Side-chain substitutions in a minibinder against a Pseudomonas DUS-like FMN-binding domain-containing protein

Target sequence, which may be one domain of the full protein: MERILLEHLAALHVFYGDVMGVRIARKHVGWYLATLPGAREFRALFNRLEDTEAQCANVREFFSQGCKGPDNQNDKEVAA

Starting binder, 70 residues: NEVLSEGERAAARAALRRLFLAILERSKRDVQRDAKRRLRRNGSESPEETQRRIDRMFARLRASVERRFS

Predicted complex (target, then binder):
């Protein structure tokens, strides 16, 4: 999912430019995040980001943590 | 987890492929609707040129899904 989401996000940034790209991305990235349990806090953080590089960096960071072994109870419960 | 066969993994991959293609289709429709509104404000690009850019963007994204989840 991470690679597709990042490619989609970057394509929106290129098509719409930095300002509109950031705003449009909130909805479109939201469709991906709606399929992920435990992405609620990340979605709130993502919607507050105001620049294209921050949006990309935070997506990478989220999957770096979530892809390690998400059913680690202590790790996941604390992070959520 | 450890009981998933190759057939079950292939089915999960096909389900993810279908999900991502559905998201891309919804995204493309939303971009097309937005482009029609923006054409009234921007007169520099023809509707046909805008549609080609949209089609190319989503064709590349769809091809990436196909490569990763085929």
């Amino acid at each position: 999912m991470e690679r597709i989401l990042l490619e989609h996000l970057a394509a929106l940034h290129v098509f719409y430019g930095d300002v509109m790209g950031v705003r449009i991305a909130r909805k479109h990235v939201g469709w991906y995040l709606a399929t992920l349990p435990g992405a609620r806090e990340f979605r709130a953080l993502f919607n507050r980001l105001e620049d294209t590089e921050a949006q990309c960096a935070n997506v990478r960071e989220f999957f770096s943590q979530g892809c390690k072994g998400p059913d680690n109870q202590n790790d996941k419960e604390v992070a959520a | 987890n450890e009981v998933l066969s190759e057939g079950e993994r292939a089915a999960a991959r096909a389900a993810l492929r279908r999900l991502f293609l559905a998201i891309l289709e919804r995204s493309k429709r939303d971009v097309q609707r937005d482009a029609k509104r923006r054409l009234r404000r921007n007169g520099s690009e023809s509707p046909e040129e805008t549609q080609r850019r949209i089609d190319r963007m989503f064709a590349r994204l769809r091809a990436s899904v196909e490569r990763r989840f085929s």

The site on the target is mostly helical. One stretch presents Met1, Arg3, Ile4, Glu7, His8, Ala11, Phe15 and Tyr16, and another presents Lys27, His28, Trp31, Tyr32 and Thr35. Helix 1 of the binder reaches both stretches, while helix 2 lies along the first.

The structures and binding outcomes described here are computed predictions, not measurements. Each design is made from, and compared with, the baseline, meaning the best design so far. All substitutions are in the binder, and target residues are identified as such.

1. Q: Glu45Val changes a loop residue that has no lasting contact with the target. Does it weaken the interaction? A: No, the predicted interaction is essentially unaffected, and the starting binder remains the baseline. Valine also stays clear of the target, which probably explains why losing the charge matters so little.

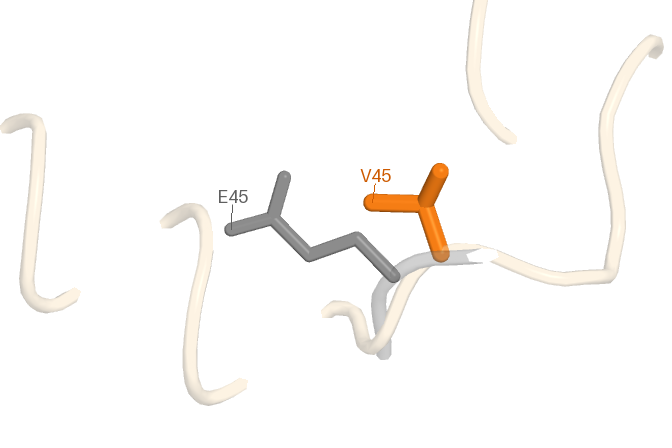
Glu45Val, with no target residue near enough to draw; close-ups show the old side chain in gray, the new one in orange and any target residues in blue. In every panel, a dashed line is a polar contact in that particular model; only those that persist from model to model count as bonds in the text.

2. Q: In helix 1, Ile23 rests against target Trp31 and Tyr32, and Ser27 hydrogen-bonds to target His8 and His28. How is the thermodynamic favourability of binding affected by Ile23Tyr/Ser27Arg? A: It is predicted to go down sharply, and neither substitution is kept. The binder cannot be placed reliably on the target, so its new contacts are unknown. Both replacements are larger and may crowd the middle of the interface, but their effects cannot be separated.

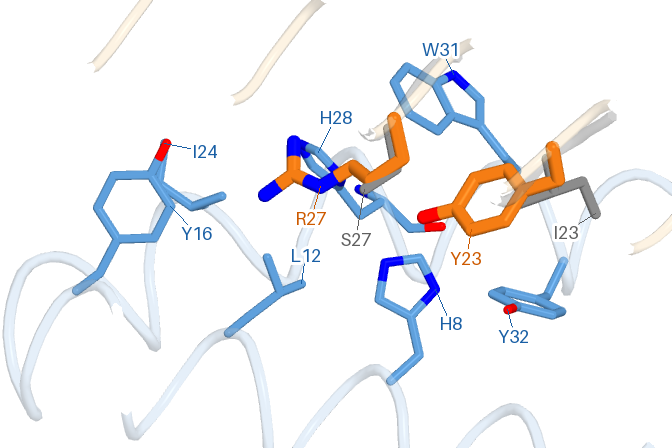
Ile23Tyr/Ser27Arg laid onto the earlier design's pose, with target residues including His8, His28, Trp31 and Tyr32.

3. Q: Ser64, in helix 2, hydrogen-bonds to target Glu7. What happens to affinity when Ser64Arg is introduced? A: Predicted affinity holds steady, and the baseline stays. Arg64 forms a salt bridge with target Glu7, while binder Arg68 stops packing against target Arg3. Exchanging one polar link to the glutamate for another may bring little net gain.

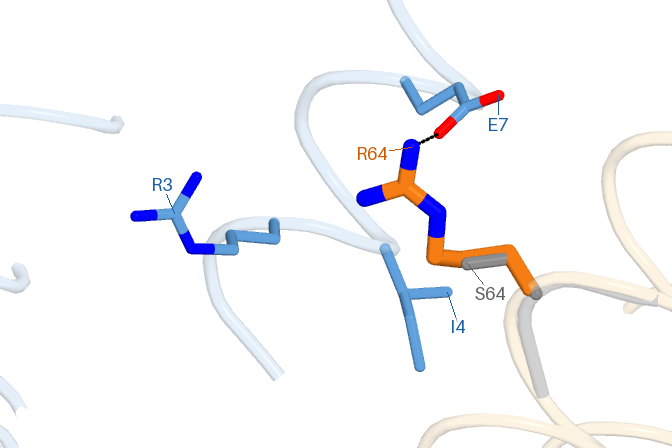
Ser64Arg beside target Arg3, Ile4 and Glu7, with the old binder laid onto the new pose.

4. Q: Phe20, in helix 1, lies against target Met1 and Tyr32. Does Phe20Leu weaken the interaction? A: No, the modelled interaction tightens, and this design becomes the baseline. Leucine keeps both partners and also reaches target Ile4. Its branched side chain probably fits this hydrophobic patch better than a flat ring does, despite being smaller.

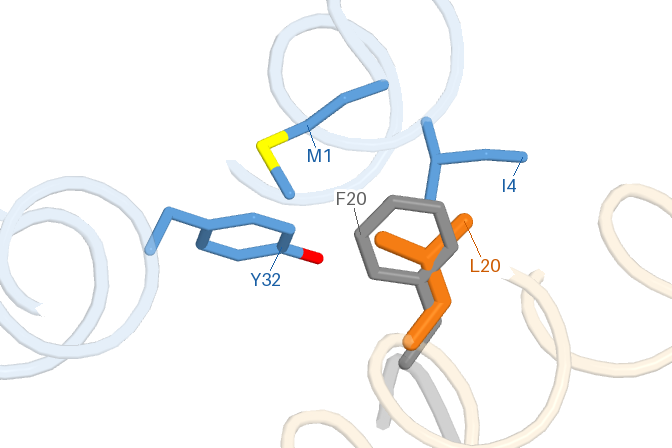
Phe20Leu with target Met1, Ile4 and Tyr32.

5. Q: Val3 sits in a loop with no regular target partner, and Ser64 hydrogen-bonds to target Glu7. How does Val3Ile/Ser64Arg affect the favourability of binding? A: It is unaffected in the prediction, so the pair is left behind. Ile3 finds no partner either. Arg64 packs against target Glu7 and forms a salt bridge with it, but binder Arg68 loses its own bridge to that residue and its packing on target Ile4. The arginines may simply be trading roles.

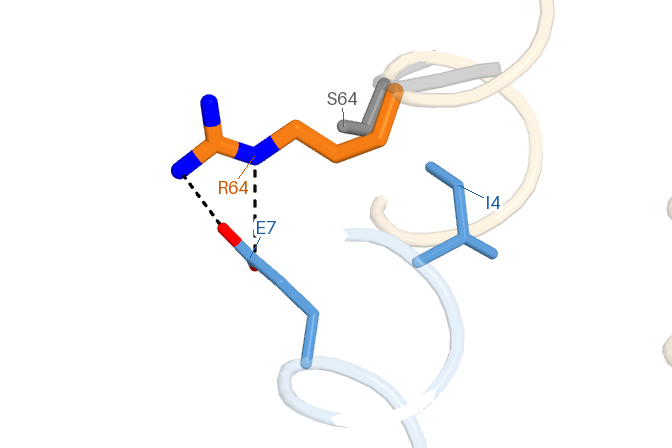
Ser64Arg beside target Ile4 and Glu7, with the old binder laid onto the new pose.

6. Q: Arg38 in helix 1 leans on target Tyr16, and Leu61 in helix 2 packs against target Glu7 and His8. What happens to affinity with Arg38Met/Leu61Tyr? A: Predicted affinity falls steeply, and the baseline stands. Met38 touches target Phe15 and Tyr16, while Tyr61 meets target Glu7 and Ala11 but not His8. Along helix 1, Leu20 loses target Ile4, Ser27 loses target Trp31, and Asp30 loses its hydrogen bond to target His28. Binder Arg33 also comes near the like charge of target Lys27. The bulky tyrosine may shift the whole binder, although neither substitution is tested alone.

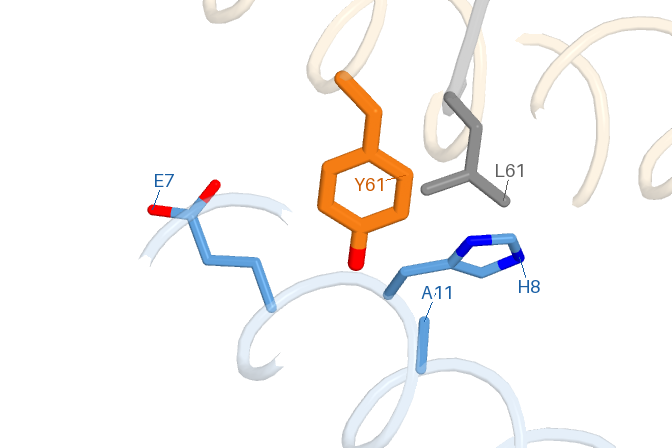
Leu61Tyr with target Glu7, His8 and Ala11.

7. Q: Ala59 belongs to helix 2 but does not engage the target. Does Ala59Ser weaken the interaction? A: No, the computed interaction is about the same, and alanine stays. Serine makes no lasting contact, so its hydroxyl apparently has nothing to add to the interface.

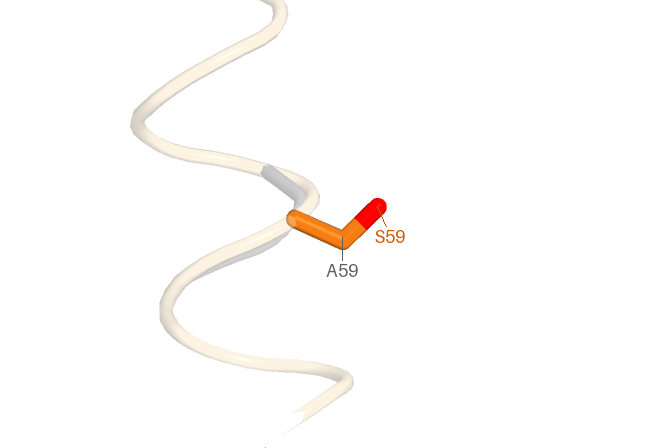
Ala59Ser, with the old binder laid onto the new pose and no target residue near enough to draw.

8. Q: Asp30, in helix 1, forms a salt bridge with target Lys27, hydrogen-bonds to target His28, and packs against that histidine and target Trp31. How is the favourability of binding affected by Asp30Ser? A: It is predicted to be unaffected, and the baseline keeps aspartate. Serine retains only a link to target Lys27, now a hydrogen bond. The contacts alone do not explain why these losses are tolerated, though salt bridges often add little once the cost of shedding water is paid.

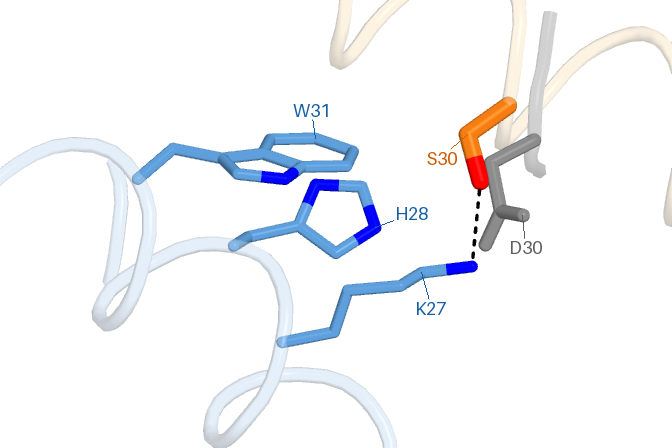
Asp30Ser with target Lys27, His28 and Trp31.

9. Q: Leu16 in helix 1 only grazes target Met1, and Phe69, just past helix 2, only grazes target Ile4. What happens to affinity when Leu16Met/Phe69Tyr is introduced? A: Predicted affinity rises, and both substitutions join Phe20Leu in the baseline. Met16 packs against target Met1, and Tyr69 hydrogen-bonds to the backbone of the same residue. Methionine's longer reach and tyrosine's hydroxyl plausibly secure this end of the site, but the gain could come from either or both.

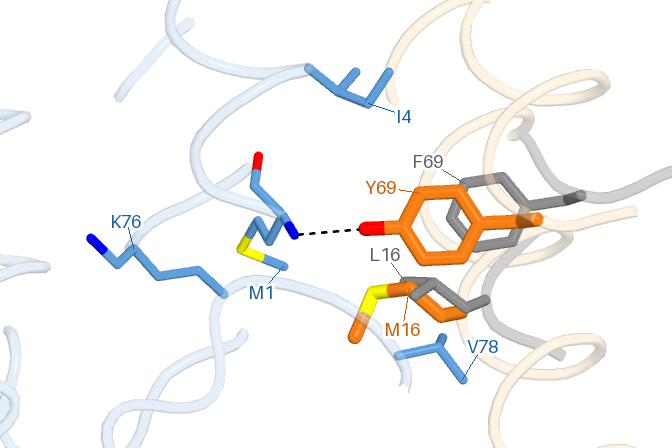
Leu16Met/Phe69Tyr with target Met1, Ile4, Lys76 and Val78.

10. Q: Ala12, in helix 1, has no consistent contact with the target. Does Ala12Arg weaken the interaction? A: No, the predicted interaction is essentially unchanged, and the substitution is not kept. Even the long arginine finds no stable partner, and it probably stays in solvent.

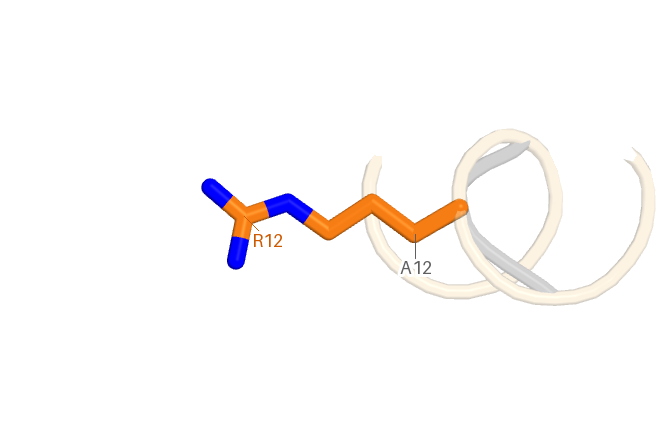
Ala12Arg, with no target residue close enough to show.

11. Q: Ile23 packs against target Trp31 and Tyr32, and Tyr69 hydrogen-bonds to the backbone of target Met1. How does Ile23Phe/Tyr69Arg affect the favourability of binding? A: It goes down greatly in the prediction, and the baseline is retained. Phe23 keeps both aromatic partners and adds target Thr35, but Arg69 has no lasting hold on the target. Binder Ser27 and Asp30 come away from target Trp31, and binder Arg68 loses its salt bridge to target Glu7, while binder Ser64 gains hydrogen bonds to target Arg3. Crowding by the ring, loss of the tyrosine's bond, or both may outweigh the new contacts.

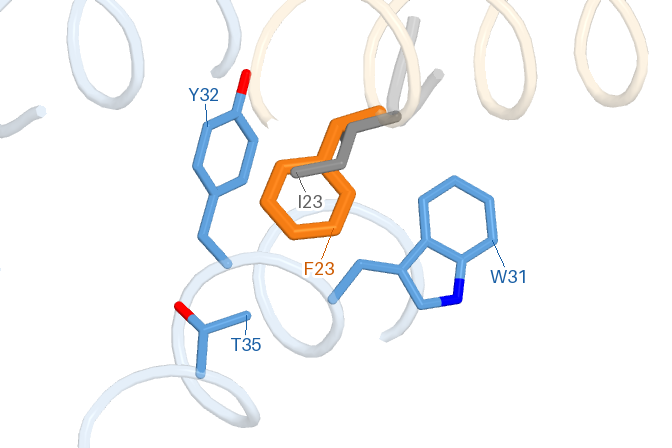
Ile23Phe with target Trp31, Tyr32 and Thr35.

12. Q: Ser5 lies in the binder's opening loop, outside the interface. What happens to affinity with Ser5Thr? A: Computed affinity holds steady, and serine stays. Threonine is also outside the interface, where an extra methyl group would be expected to matter little.

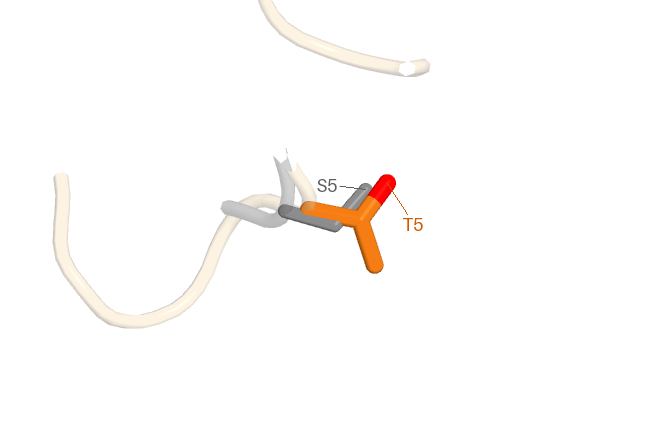
Ser5Thr, with no target residue within drawing range.

13. Q: Ser5 has no regular target partner, whereas Asp30 contacts target Lys27, His28 and Trp31. Does Ser5Thr/Asp30Ser weaken the interaction? A: No, the modelled interaction is essentially unaffected, and the baseline is unchanged. Thr5 remains unengaged, and Ser30 hydrogen-bonds to target Lys27 and rests on target Trp31. Each substitution is neutral alone, and combining them seems to add nothing.

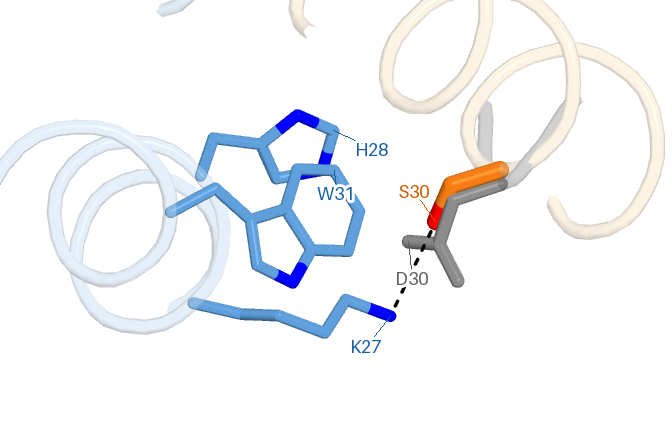
Asp30Ser beside target Lys27, His28 and Trp31.

14. Q: Ala12 makes no lasting target contact, and Ser64 hydrogen-bonds to target Glu7. How is the favourability of binding affected by Ala12Arg/Ser64Arg? A: It is predicted to stay about level, so neither is carried forward. Arg12 just brushes target Val78, and Arg64 lies against target Glu7 in a salt bridge. As before, that bridge seems worth about as much as the serine's hydrogen bond.

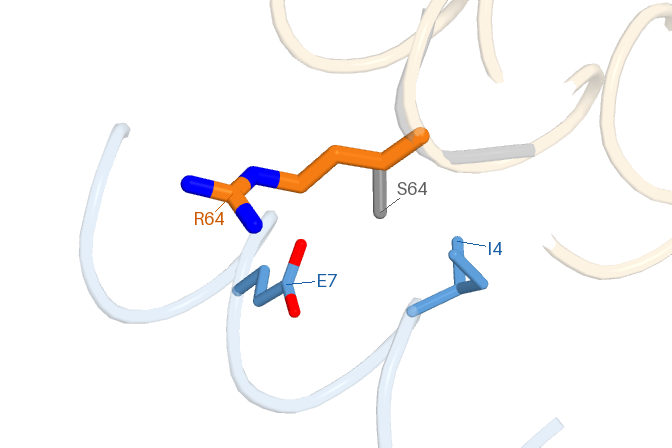
Ser64Arg with target Ile4 and Glu7.

15. Q: Ile54, in helix 2, sits against target Phe15. What happens to affinity when Ile54Val is introduced? A: Predicted affinity holds steady, and isoleucine is retained. Valine still reaches the ring, suggesting that isoleucine's extra carbon is dispensable here.

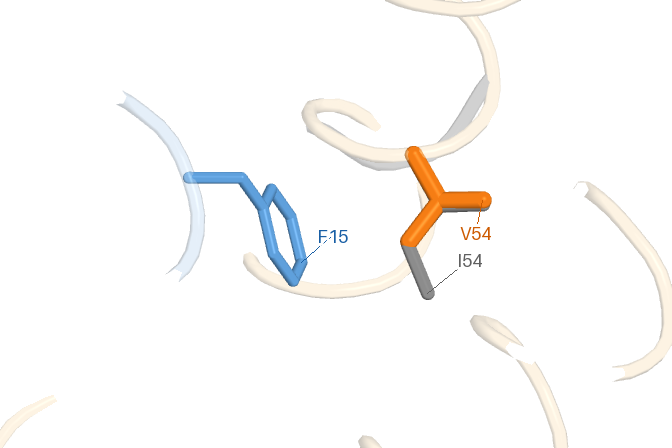
Ile54Val with target Phe15.

16. Q: Asp30 engages target Lys27, His28 and Trp31, and Ser64 hydrogen-bonds to target Glu7. Does Asp30Ser/Ser64Arg weaken the interaction? A: No, the computed interaction is much the same, and the baseline stays. Ser30 hydrogen-bonds to target Lys27. Arg64 packs against target Ile4 and Glu7 and pairs with the glutamate's charge, but also nears the positive target Arg3. Binder Arg68 loses its bridge to target Glu7, and binder Asp34 stops packing on target Tyr16. These gains and losses may be small, or may cancel.

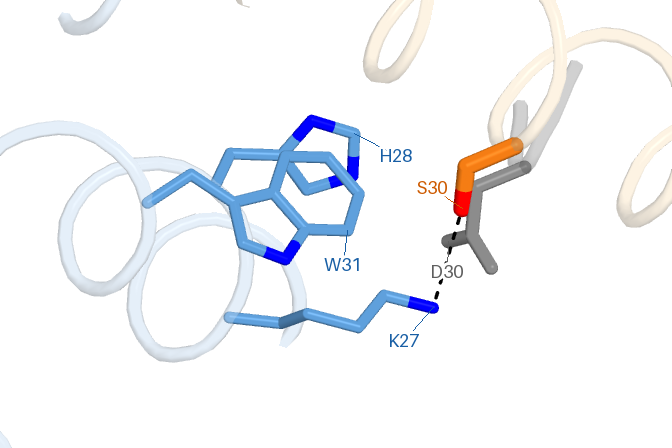
Asp30Ser shown with target Lys27, His28 and Trp31.

17. Q: Leu39 in helix 1 is outside the interface, and Phe58 in helix 2 only skims target His8. What happens to affinity with Leu39Ala/Phe58Tyr? A: Affinity is predicted to hold steady, and the pair is not kept. Ala39 remains unengaged, while Tyr58 lightly touches target His8, Leu12 and His28. Such glancing contacts are probably too slight to matter.

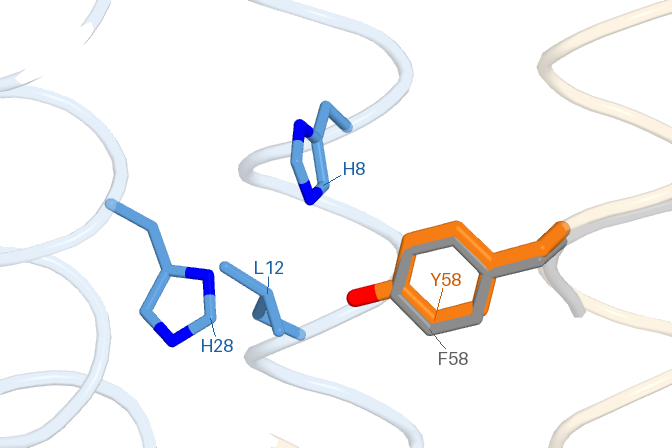
Phe58Tyr with target His8, Leu12 and His28.

18. Q: In the baseline containing Met16 and Tyr69, Asp30 still contacts target Lys27, His28 and Trp31. How does Asp30Ser alone affect the favourability of binding here? A: It is unaffected in the prediction, and aspartate stays. Ser30 hydrogen-bonds to target Lys27 and packs against target Trp31. A small polar side chain appears sufficient, with or without a negative charge.

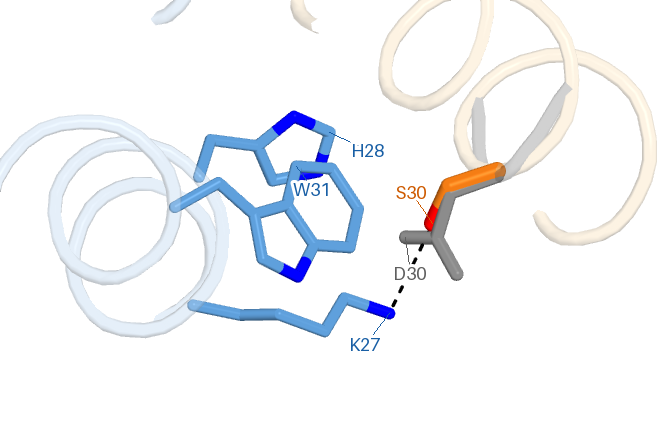
Asp30Ser alongside target Lys27, His28 and Trp31.

19. Q: Ile23 rests on target Trp31 and Tyr32. Arg68, at the end of helix 2, forms a salt bridge with target Glu7 and packs against target Ile4 and the like-charged target Arg3. Does Ile23Met/Arg68Pro weaken the interaction? A: Yes, it greatly weakens the predicted interaction, and the baseline stands. Met23 keeps the same aromatic partners, but Pro68 offers only a backbone hydrogen bond to target Arg3. Binder Tyr69 loses its bond to target Met1, and binder Ser27 comes off target Trp31. Proline may distort the helix end and displace the tyrosine, although methionine could share the blame.

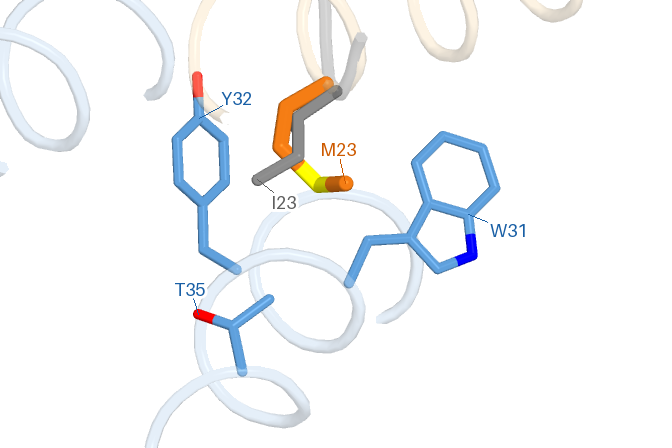
Ile23Met with target Trp31, Tyr32 and Thr35.

The best design overall is design 9, which carries Leu16Met/Phe20Leu/Phe69Tyr. It is predicted to bind far better than the starting binder, and its interface is modelled with confidence.

Final sequence: NEVLSEGERAAARAAMRRLLLAILERSKRDVQRDAKRRLRRNGSESPEETQRRIDRMFARLRASVERRYS

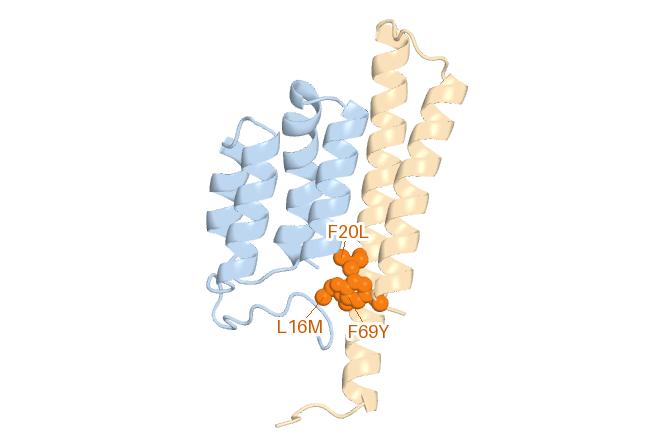
The whole final complex, with the target in pale blue, the binder in pale orange and the side chains changed by Leu16Met/Phe20Leu/Phe69Tyr as orange spheres.

The predictions favour a binder that fits closely around target Met1, Ile4 and Tyr32. Leucine does better than phenylalanine at binder position 20, the only gain traced to a single substitution. A flexible hydrophobic methionine at 16 and a hydrogen-bonding tyrosine at 69 are favoured as a pair.

In the middle of the site, the favoured binder has compact side chains: Ile23 against target Trp31 and Tyr32, the small polar Ser27 bonded to target His8 and His28, and Leu24 and Leu61 against target His8. Further along, binder Val31, Ile54 and Met57 cover target Phe15 with hydrophobic surface, and valine serves equally well at 54. Binder Asp34 supplies a hydrogen bond to target Tyr16, though no alternative is tested there.

Charge pairing appears less decisive. Binder position 30 accepts aspartate or serine, position 64 accepts serine or arginine, and the substitutions tried away from the interface bring no predicted gain. What the predictions disfavour are designs with tyrosine, phenylalanine or methionine at 23, arginine at 27 or 69, methionine at 38 with tyrosine at 61, or proline at 68. Each of these comes from a double substitution, so individual blame is uncertain. Together they suggest avoiding extra bulk in the centre of the interface and preserving the end of helix 2, where Tyr69 meets the target's backbone.